# Side-chain requirements of a minibinder against dihydrofolate reductase

A binder at this site on *Wigglesworthia glossinidia* dihydrofolate reductase faces a mixed chemical problem. It must cover hydrophobic side chains on helices and loops while accommodating the charges and backbone polar groups among them. Every structure and binding outcome described here comes from computational prediction, not measurement.

Target sequence: MNISIIWAQAKHGVIGYNNSIPWYLPQDLIWFQKNTIYKPVIMGRKTFESIGKPLRNRINIILSKNKKINKNFDKCQFTDDPKKALNFVRTHKEIMIIGGKKIYEIFLPQASTLYITDINALIFGNVFFPHYDKKKWNLVFEKYFLQDYLNLYDVCFKIFKRKNEV

Starting binder, an 80-residue helical protein: MIKKSEAKKILEKLKKALREFLKKYKAGKATPEDVYEIVRLFQEVREKVDPKDAFKFFFQLGPKEIQALKIVVKKIKEME

Modelled complex:
Amino acid sequence: MNISIIWAQAKHGVIGYNNSIPWYLPQDLIWFQKNTIYKPVIMGRKTFESIGKPLRNRINIILSKNKKINKNFDKCQFTDDPKKALNFVRTHKEIMIIGGKKIYEIFLPQASTLYITDINALIFGNVFFPHYDKKKWNLVFEKYFLQDYLNLYDVCFKIFKRKNEV
Amino acid sequence: MIKKSEAKKILEKLKKALREFLKKYKAGKATPEDVYEIVRLFQEVREKVDPKDAFKFFFQLGPKEIQALKIVVKKIKEME
């Protein structure tokens, strides 16, 4: 079972401002769906609230200590235990960690793949992706997309694999 | 910037336009004007709709709307 982390960041590792994401990029939505569809996704409560509903065509696991939010969602599982979250989906080849910051911190030590969107913009925020040793990771995919009428910023999509797993 | 009920109408109009664009495209009837209408609706969302509401809406788009978006992005680059 491979644990992968996917996120988008502005310059300096900004991933959010308080409880919101201060940008919108259709090309990043396309990238996100491509890499997460038909795979289990694990997220925290705040990320789930930001999305509003479970993501379609994916098993959704929400890590939350608040047990009241686990009603009436098809394909949606709630737990307060990261080990139980992984156990729910243990038969899948790849599990996608989609945020937020605390959830990234929990799973980053176990992750073997990073899917990164680097947004070429200086955008104010106060939530940052957790520190990690970049020397332990090999770049295996990189693709640039220029801004257009729909996408206000240039972006670079990157995939990294953890060293010593290849 | 605007009331949530008006924001919802703008967002639903964009969703409907994406679905209609995909139908026209698959039938070989999509035109550059159809692409520009999608662009105009995105600009209206960006100008008038609270980013949090727009974010929720876009993450809830289904496969058909995402397919339409991919085609629109490709067409914009071809039309410049």

All mutations are in the binder. Each candidate is compared with the parent sequence, the best design up to that point.

## 1. R46L, K56T and I66Y

In the starting binder, R46 packs against target L152, K56 against target S50 and I51, and I66 against target Q33. Predicted affinity worsens sharply. The candidate yields no reliable bound structure, so the loss cannot be traced to a particular contact.

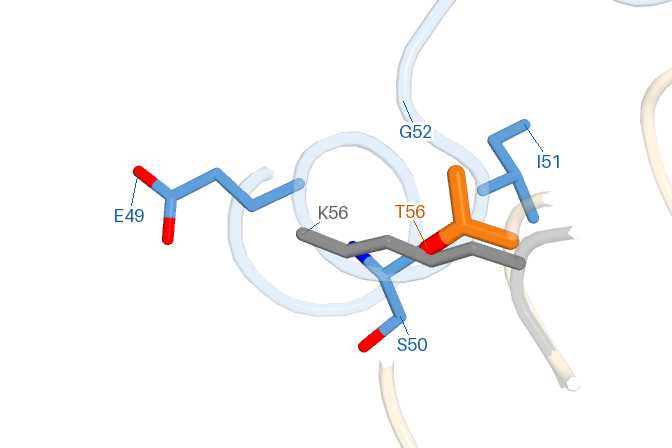
K56T beside target E49, S50, I51 and G52, with the old side chain gray, the new one orange and target residues blue. Throughout, dashed lines are the polar contacts of just the one model drawn; some don't hold up in repeat predictions, and the text doesn't count them.

## 2. R46H and F59L

R46 lies against target L152, and F59 covers target L29, F32, I51 and L55. Predicted binding by this variant trails that of the parent sequence. H46 adds hydrogen bonds to target Y24 and the L150 backbone, but L59 misses target L55, and binder F55 leaves target S50. Poorer hydrophobic coverage may outweigh the polar gains.

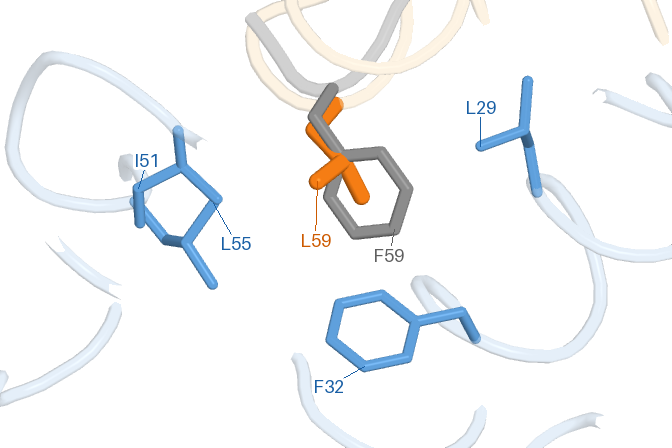
F59L with target L29, F32, I51 and L55.

## 3. Q60E and I76D

Q60 hydrogen-bonds to the target's I51 backbone and rests on its K53, while I76 packs against target L150. Set against the parent sequence, this variant is predicted to be a far weaker binder. No dependable pose emerges. Plausibly, glutamate cannot replace the amide as a hydrogen-bond donor, and aspartate is costly to bury against leucine.

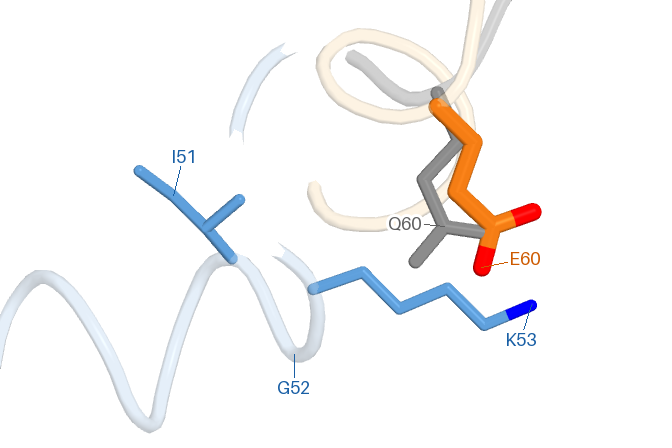
Q60E near target I51, G52 and K53.

## 4. K56L and Q60S

K56 contacts target S50 and I51, and Q60 engages target I51 and K53. Put simply, these mutations make the modelled binder hold much less tightly. L56 retains only target S50, and S60 instead bonds through its backbone to target R56. Both shorter side chains lose target I51, suggesting that reach matters here.

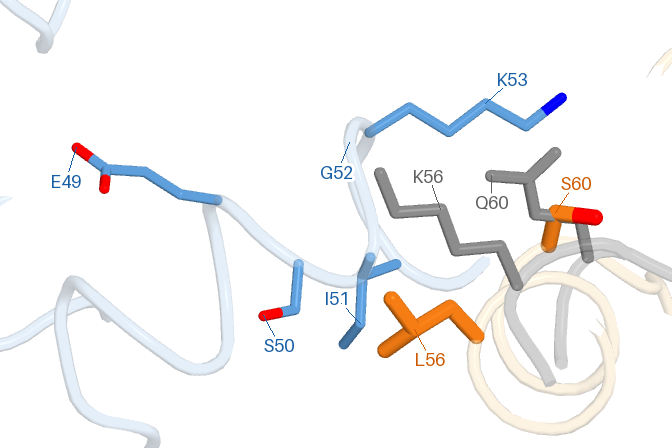
K56L and Q60S along target residues E49 to K53.

## 5. F58D and L69W

F58 sits against target Y24 and L29, and L69 against target I30. Under these mutations, computed affinity falls steeply. The complex cannot be placed with confidence. Aspartate probably suits the hydrophobic patch poorly, and tryptophan may crowd the neighbouring helix surface.

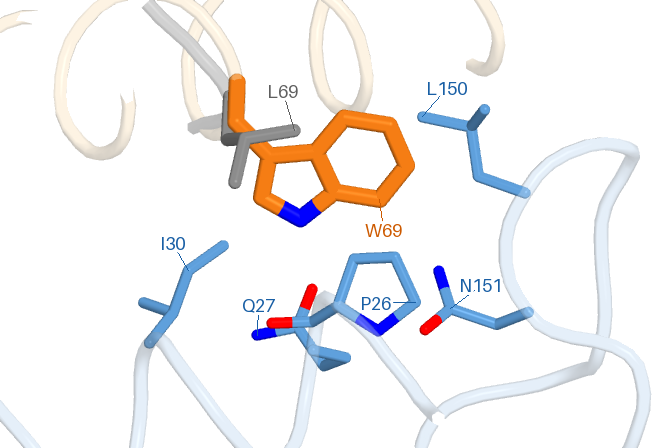
L69W laid onto the parent's pose, near target P26, Q27, I30, L150 and N151.

## 6. F59M, P63D and E80Q

F59 covers target L29, F32, I51 and L55, P63 grazes target Q33, R56 and N57, and the terminal E80 has no persistent contact. The predicted verdict is improved binding, and this candidate becomes the parent sequence.

M59 gives up target L29 but, unlike leucine, keeps target L55. D63 remains peripheral, and binder K52 gains target N19. Q80 now packs against target D148 and Y149 and hydrogen-bonds to the Y149 backbone. A neutral amide may approach the target's aspartate more easily than glutamate can, although no mutation is tested alone.

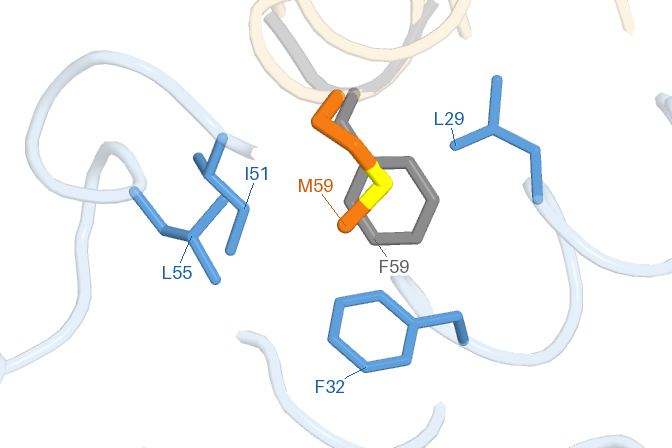
F59M among target L29, F32, I51 and L55.

## 7. V72A and I76V

V72 only brushes target L150, whereas I76 now packs against target D148, Y149 and L150. Predicted affinity improves, and both mutations pass into the parent sequence.

The smaller residues keep the same partners. Elsewhere, binder R46 gains a hydrogen bond to the target's Y24 backbone, and binder K77 packs against target D148. Trimming helix 4 may let the binder settle more favorably against this loop.

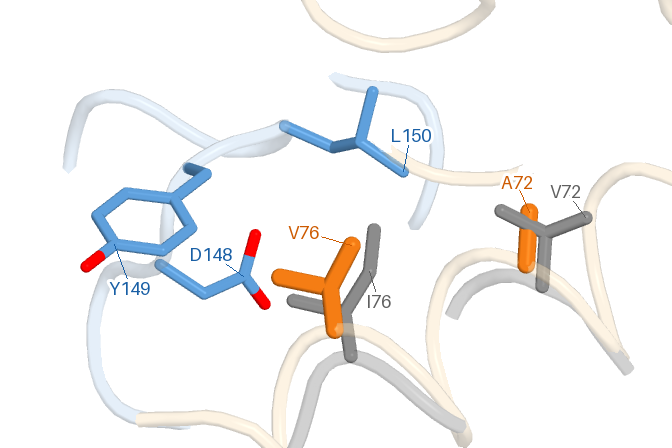
I76V and V72A facing target D148, Y149 and L150.

## 8. F42L and K77R

F42 spans target P26 and L150. K77 forms a salt bridge with target D148 and a hydrogen bond to the target's L146 backbone. Computed binding by this variant falls short of the parent's. R77 preserves the lysine's interactions, while L42 loses target P26, making the missing aromatic ring the likelier cause.

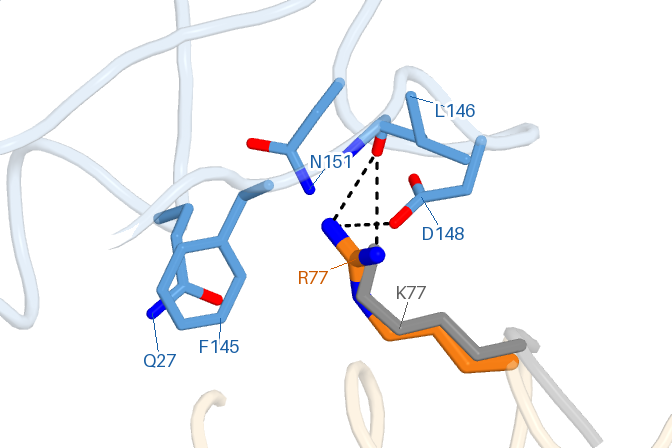
K77R near target F145, L146 and D148.

## 9. R46L, A72M and V73M

R46 hydrogen-bonds to the target backbone at Y24 and L150 and packs against target Y24 and L152. A72 and V73 touch the target only lightly, both near its L150. Relative to the parent sequence, this variant is a weaker binder in the prediction.

M72 packs against target L150 and M73 against target P26 and Q27. However, L46 cannot make the arginine's hydrogen bonds, and binder Q60 and K77 also lose theirs to the target backbone. The added packing apparently fails to compensate.

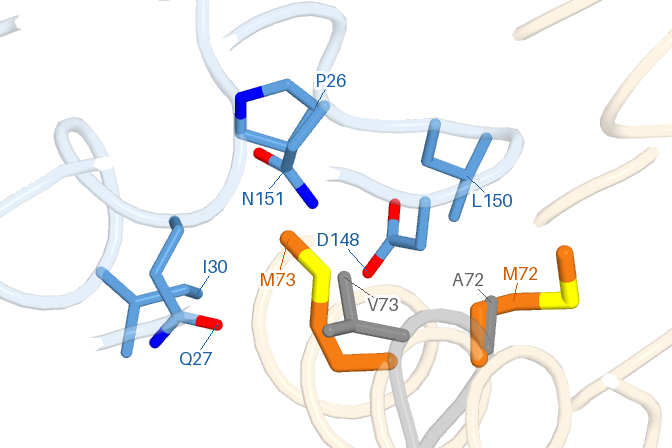
V73M and A72M near target P26, Q27, I30 and L150.

## 10. Q60N, V73A and Q80F

In the current parent, Q60 bonds to the target's K53 backbone, V73 skims target Q27, L150 and their neighbours, and Q80 engages target D148 and Y149. In short, the mutations are expected to loosen the binder's hold.

N60 bonds to the target's I51 backbone instead, and A73 remains marginal. F80 packs against target Y149 without a hydrogen bond, and binder R46 loses its bond to target Y24. These polar losses may explain the decline.

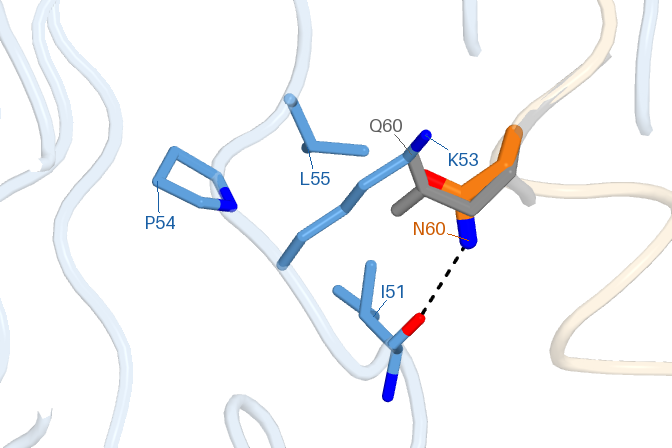
Q60N beside target I51, K53, P54 and L55.

## 11. V39M, L69I and Q80E

V39 rests on target Y149 and L150, L69 on target I30, and Q80 on target D148 and Y149. With these mutations, modelled affinity moves downward. I69 adds target P26, but M39 loses target L150 and E80 scarcely meets the loop. This recalls the starting glutamate and is consistent with repulsion by target D148.

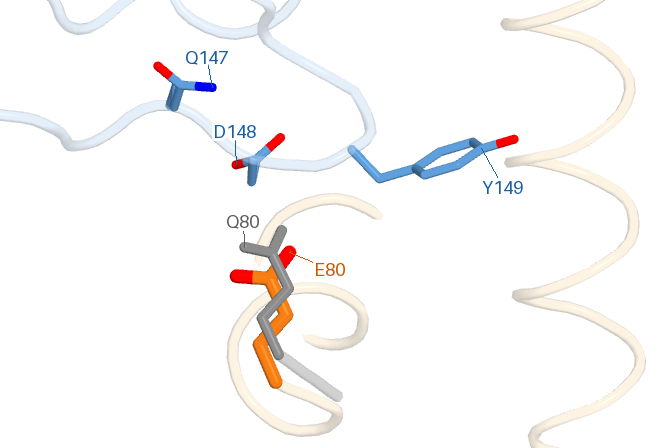
Q80E near target Q147, D148 and Y149.

## 12. K52F, F55R and Q80L

K52 contacts target N19, F55 covers target I21, S50 and I51, and Q80 bonds to the target's Y149 backbone. The computed verdict is greatly reduced binding. F52 shifts to target S50, R55 retains only target I21, and L80 packs against target Y149 without bonding. Placing a charge where a ring covered isoleucines is probably costly, though all three mutations may contribute.

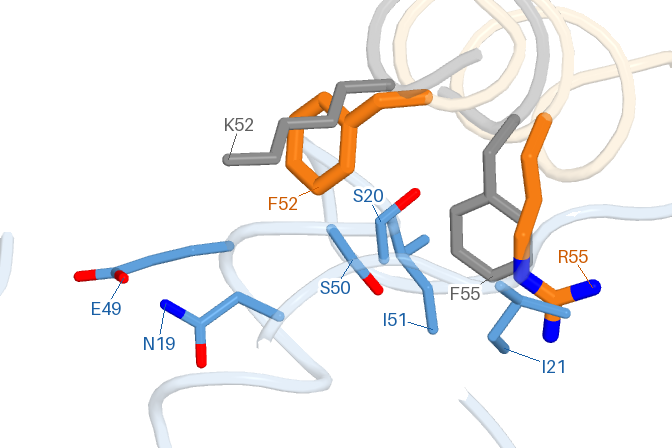
F55R and K52F near target N19, I21, S50 and I51.

## 13. I38V and K77R

I38 makes glancing contact with target L150, and K77 engages target L146 and D148. Predicted affinity is roughly maintained, and the parent sequence is kept. V38 has no lasting contact, while R77 keeps the salt bridge and hydrogen bond and adds target F145. Either basic residue seems acceptable, which strengthens the suspicion that F42L causes the loss in candidate 8.

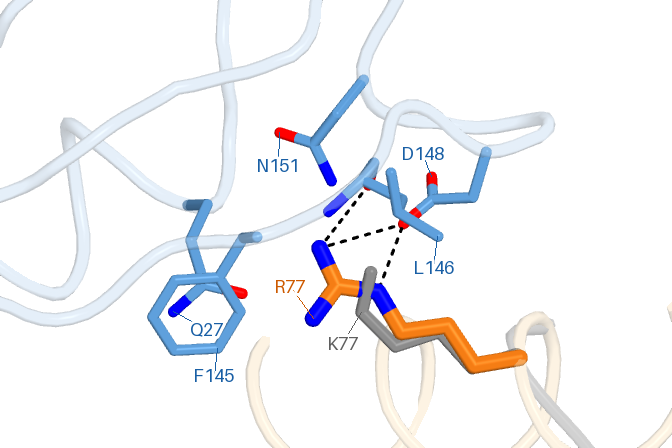
K77R with target F145, L146 and D148.

## 14. I38A and Q80R

I38 lies at the edge of target L150, and Q80 packs against target D148 and Y149. Modelled binding by this variant lags behind the parent's. Neither new residue holds a steady contact. Since I38 contributes little direct contact, losing the glutamine is the likelier cause, and a positive charge near target D148 appears to be no substitute.

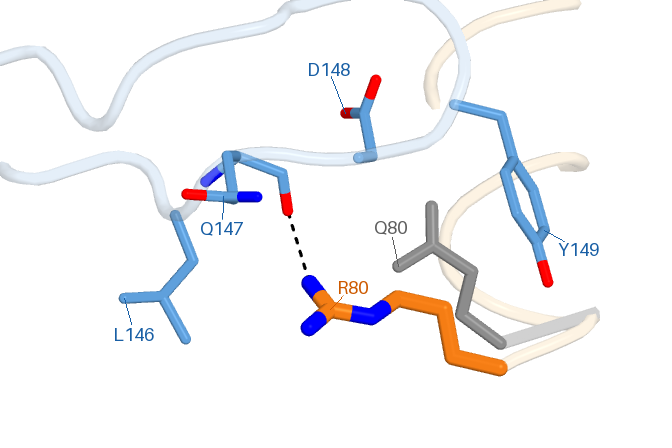
Q80R near target L146, Q147, D148 and Y149.

## 15. F42V and F58R

F42 contacts target P26 and L150, and F58 contacts target Y24 and L29. Compared with the parent sequence, this variant is expected to be a much weaker binder. V42 exchanges target P26 for Y24. R58 hydrogen-bonds to the target's W23 backbone but abandons its L29. The new bond seemingly cannot repay the lost aromatic packing.

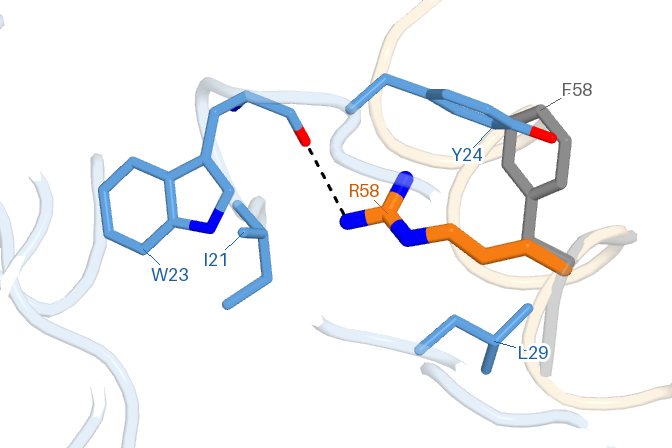
F58R near target I21, W23, Y24 and L29.

## What the target favors

The best design is candidate 7, which carries F59M, P63D, V72A, I76V and E80Q. Its interface is modelled with confidence, and its predicted binding far exceeds that of the starting binder.

Final sequence: MIKKSEAKKILEKLKKALREFLKKYKAGKATPEDVYEIVRLFQEVREKVDPKDAFKFFMQLGDKEIQALKIAVKKVKEMQ

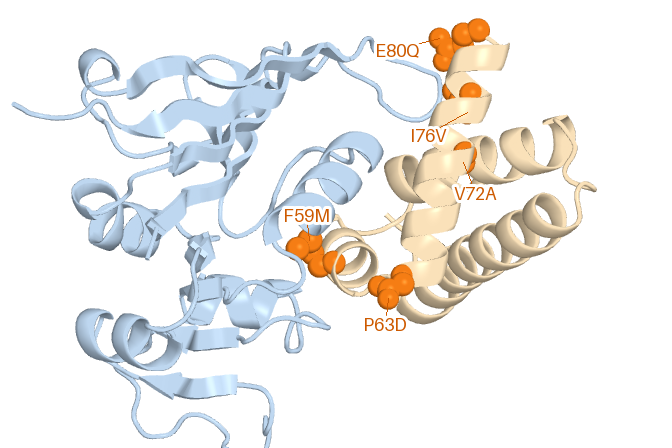
The final complex, with the target pale blue, the binder pale orange and the side chains that differ from the start as orange spheres.

Because mutations are tested in groups, preferences at single positions remain inferences. The predictions favor aromatic rings at binder positions 42, 55 and 58, covering target P26 and L150, I21 and I51, and Y24 and L29, respectively. They also favor methionine at binder position 59, reaching target F32, I51 and L55, and compact hydrophobic residues at positions 39, 72 and 76 beside target L150.

Around this packing, they favor long polar side chains on the binder: R46 and Q60 for the target backbone, K56 along target S50 and I51, lysine or arginine at 77 for target D148, and glutamine at 80 for the target's Y149 backbone. They disfavor charges on the hydrophobic patches, smaller replacements for the rings at 42, 55 and 58, added bulk on the inner face of helix 4, and packing bought at the expense of hydrogen bonds to the target backbone.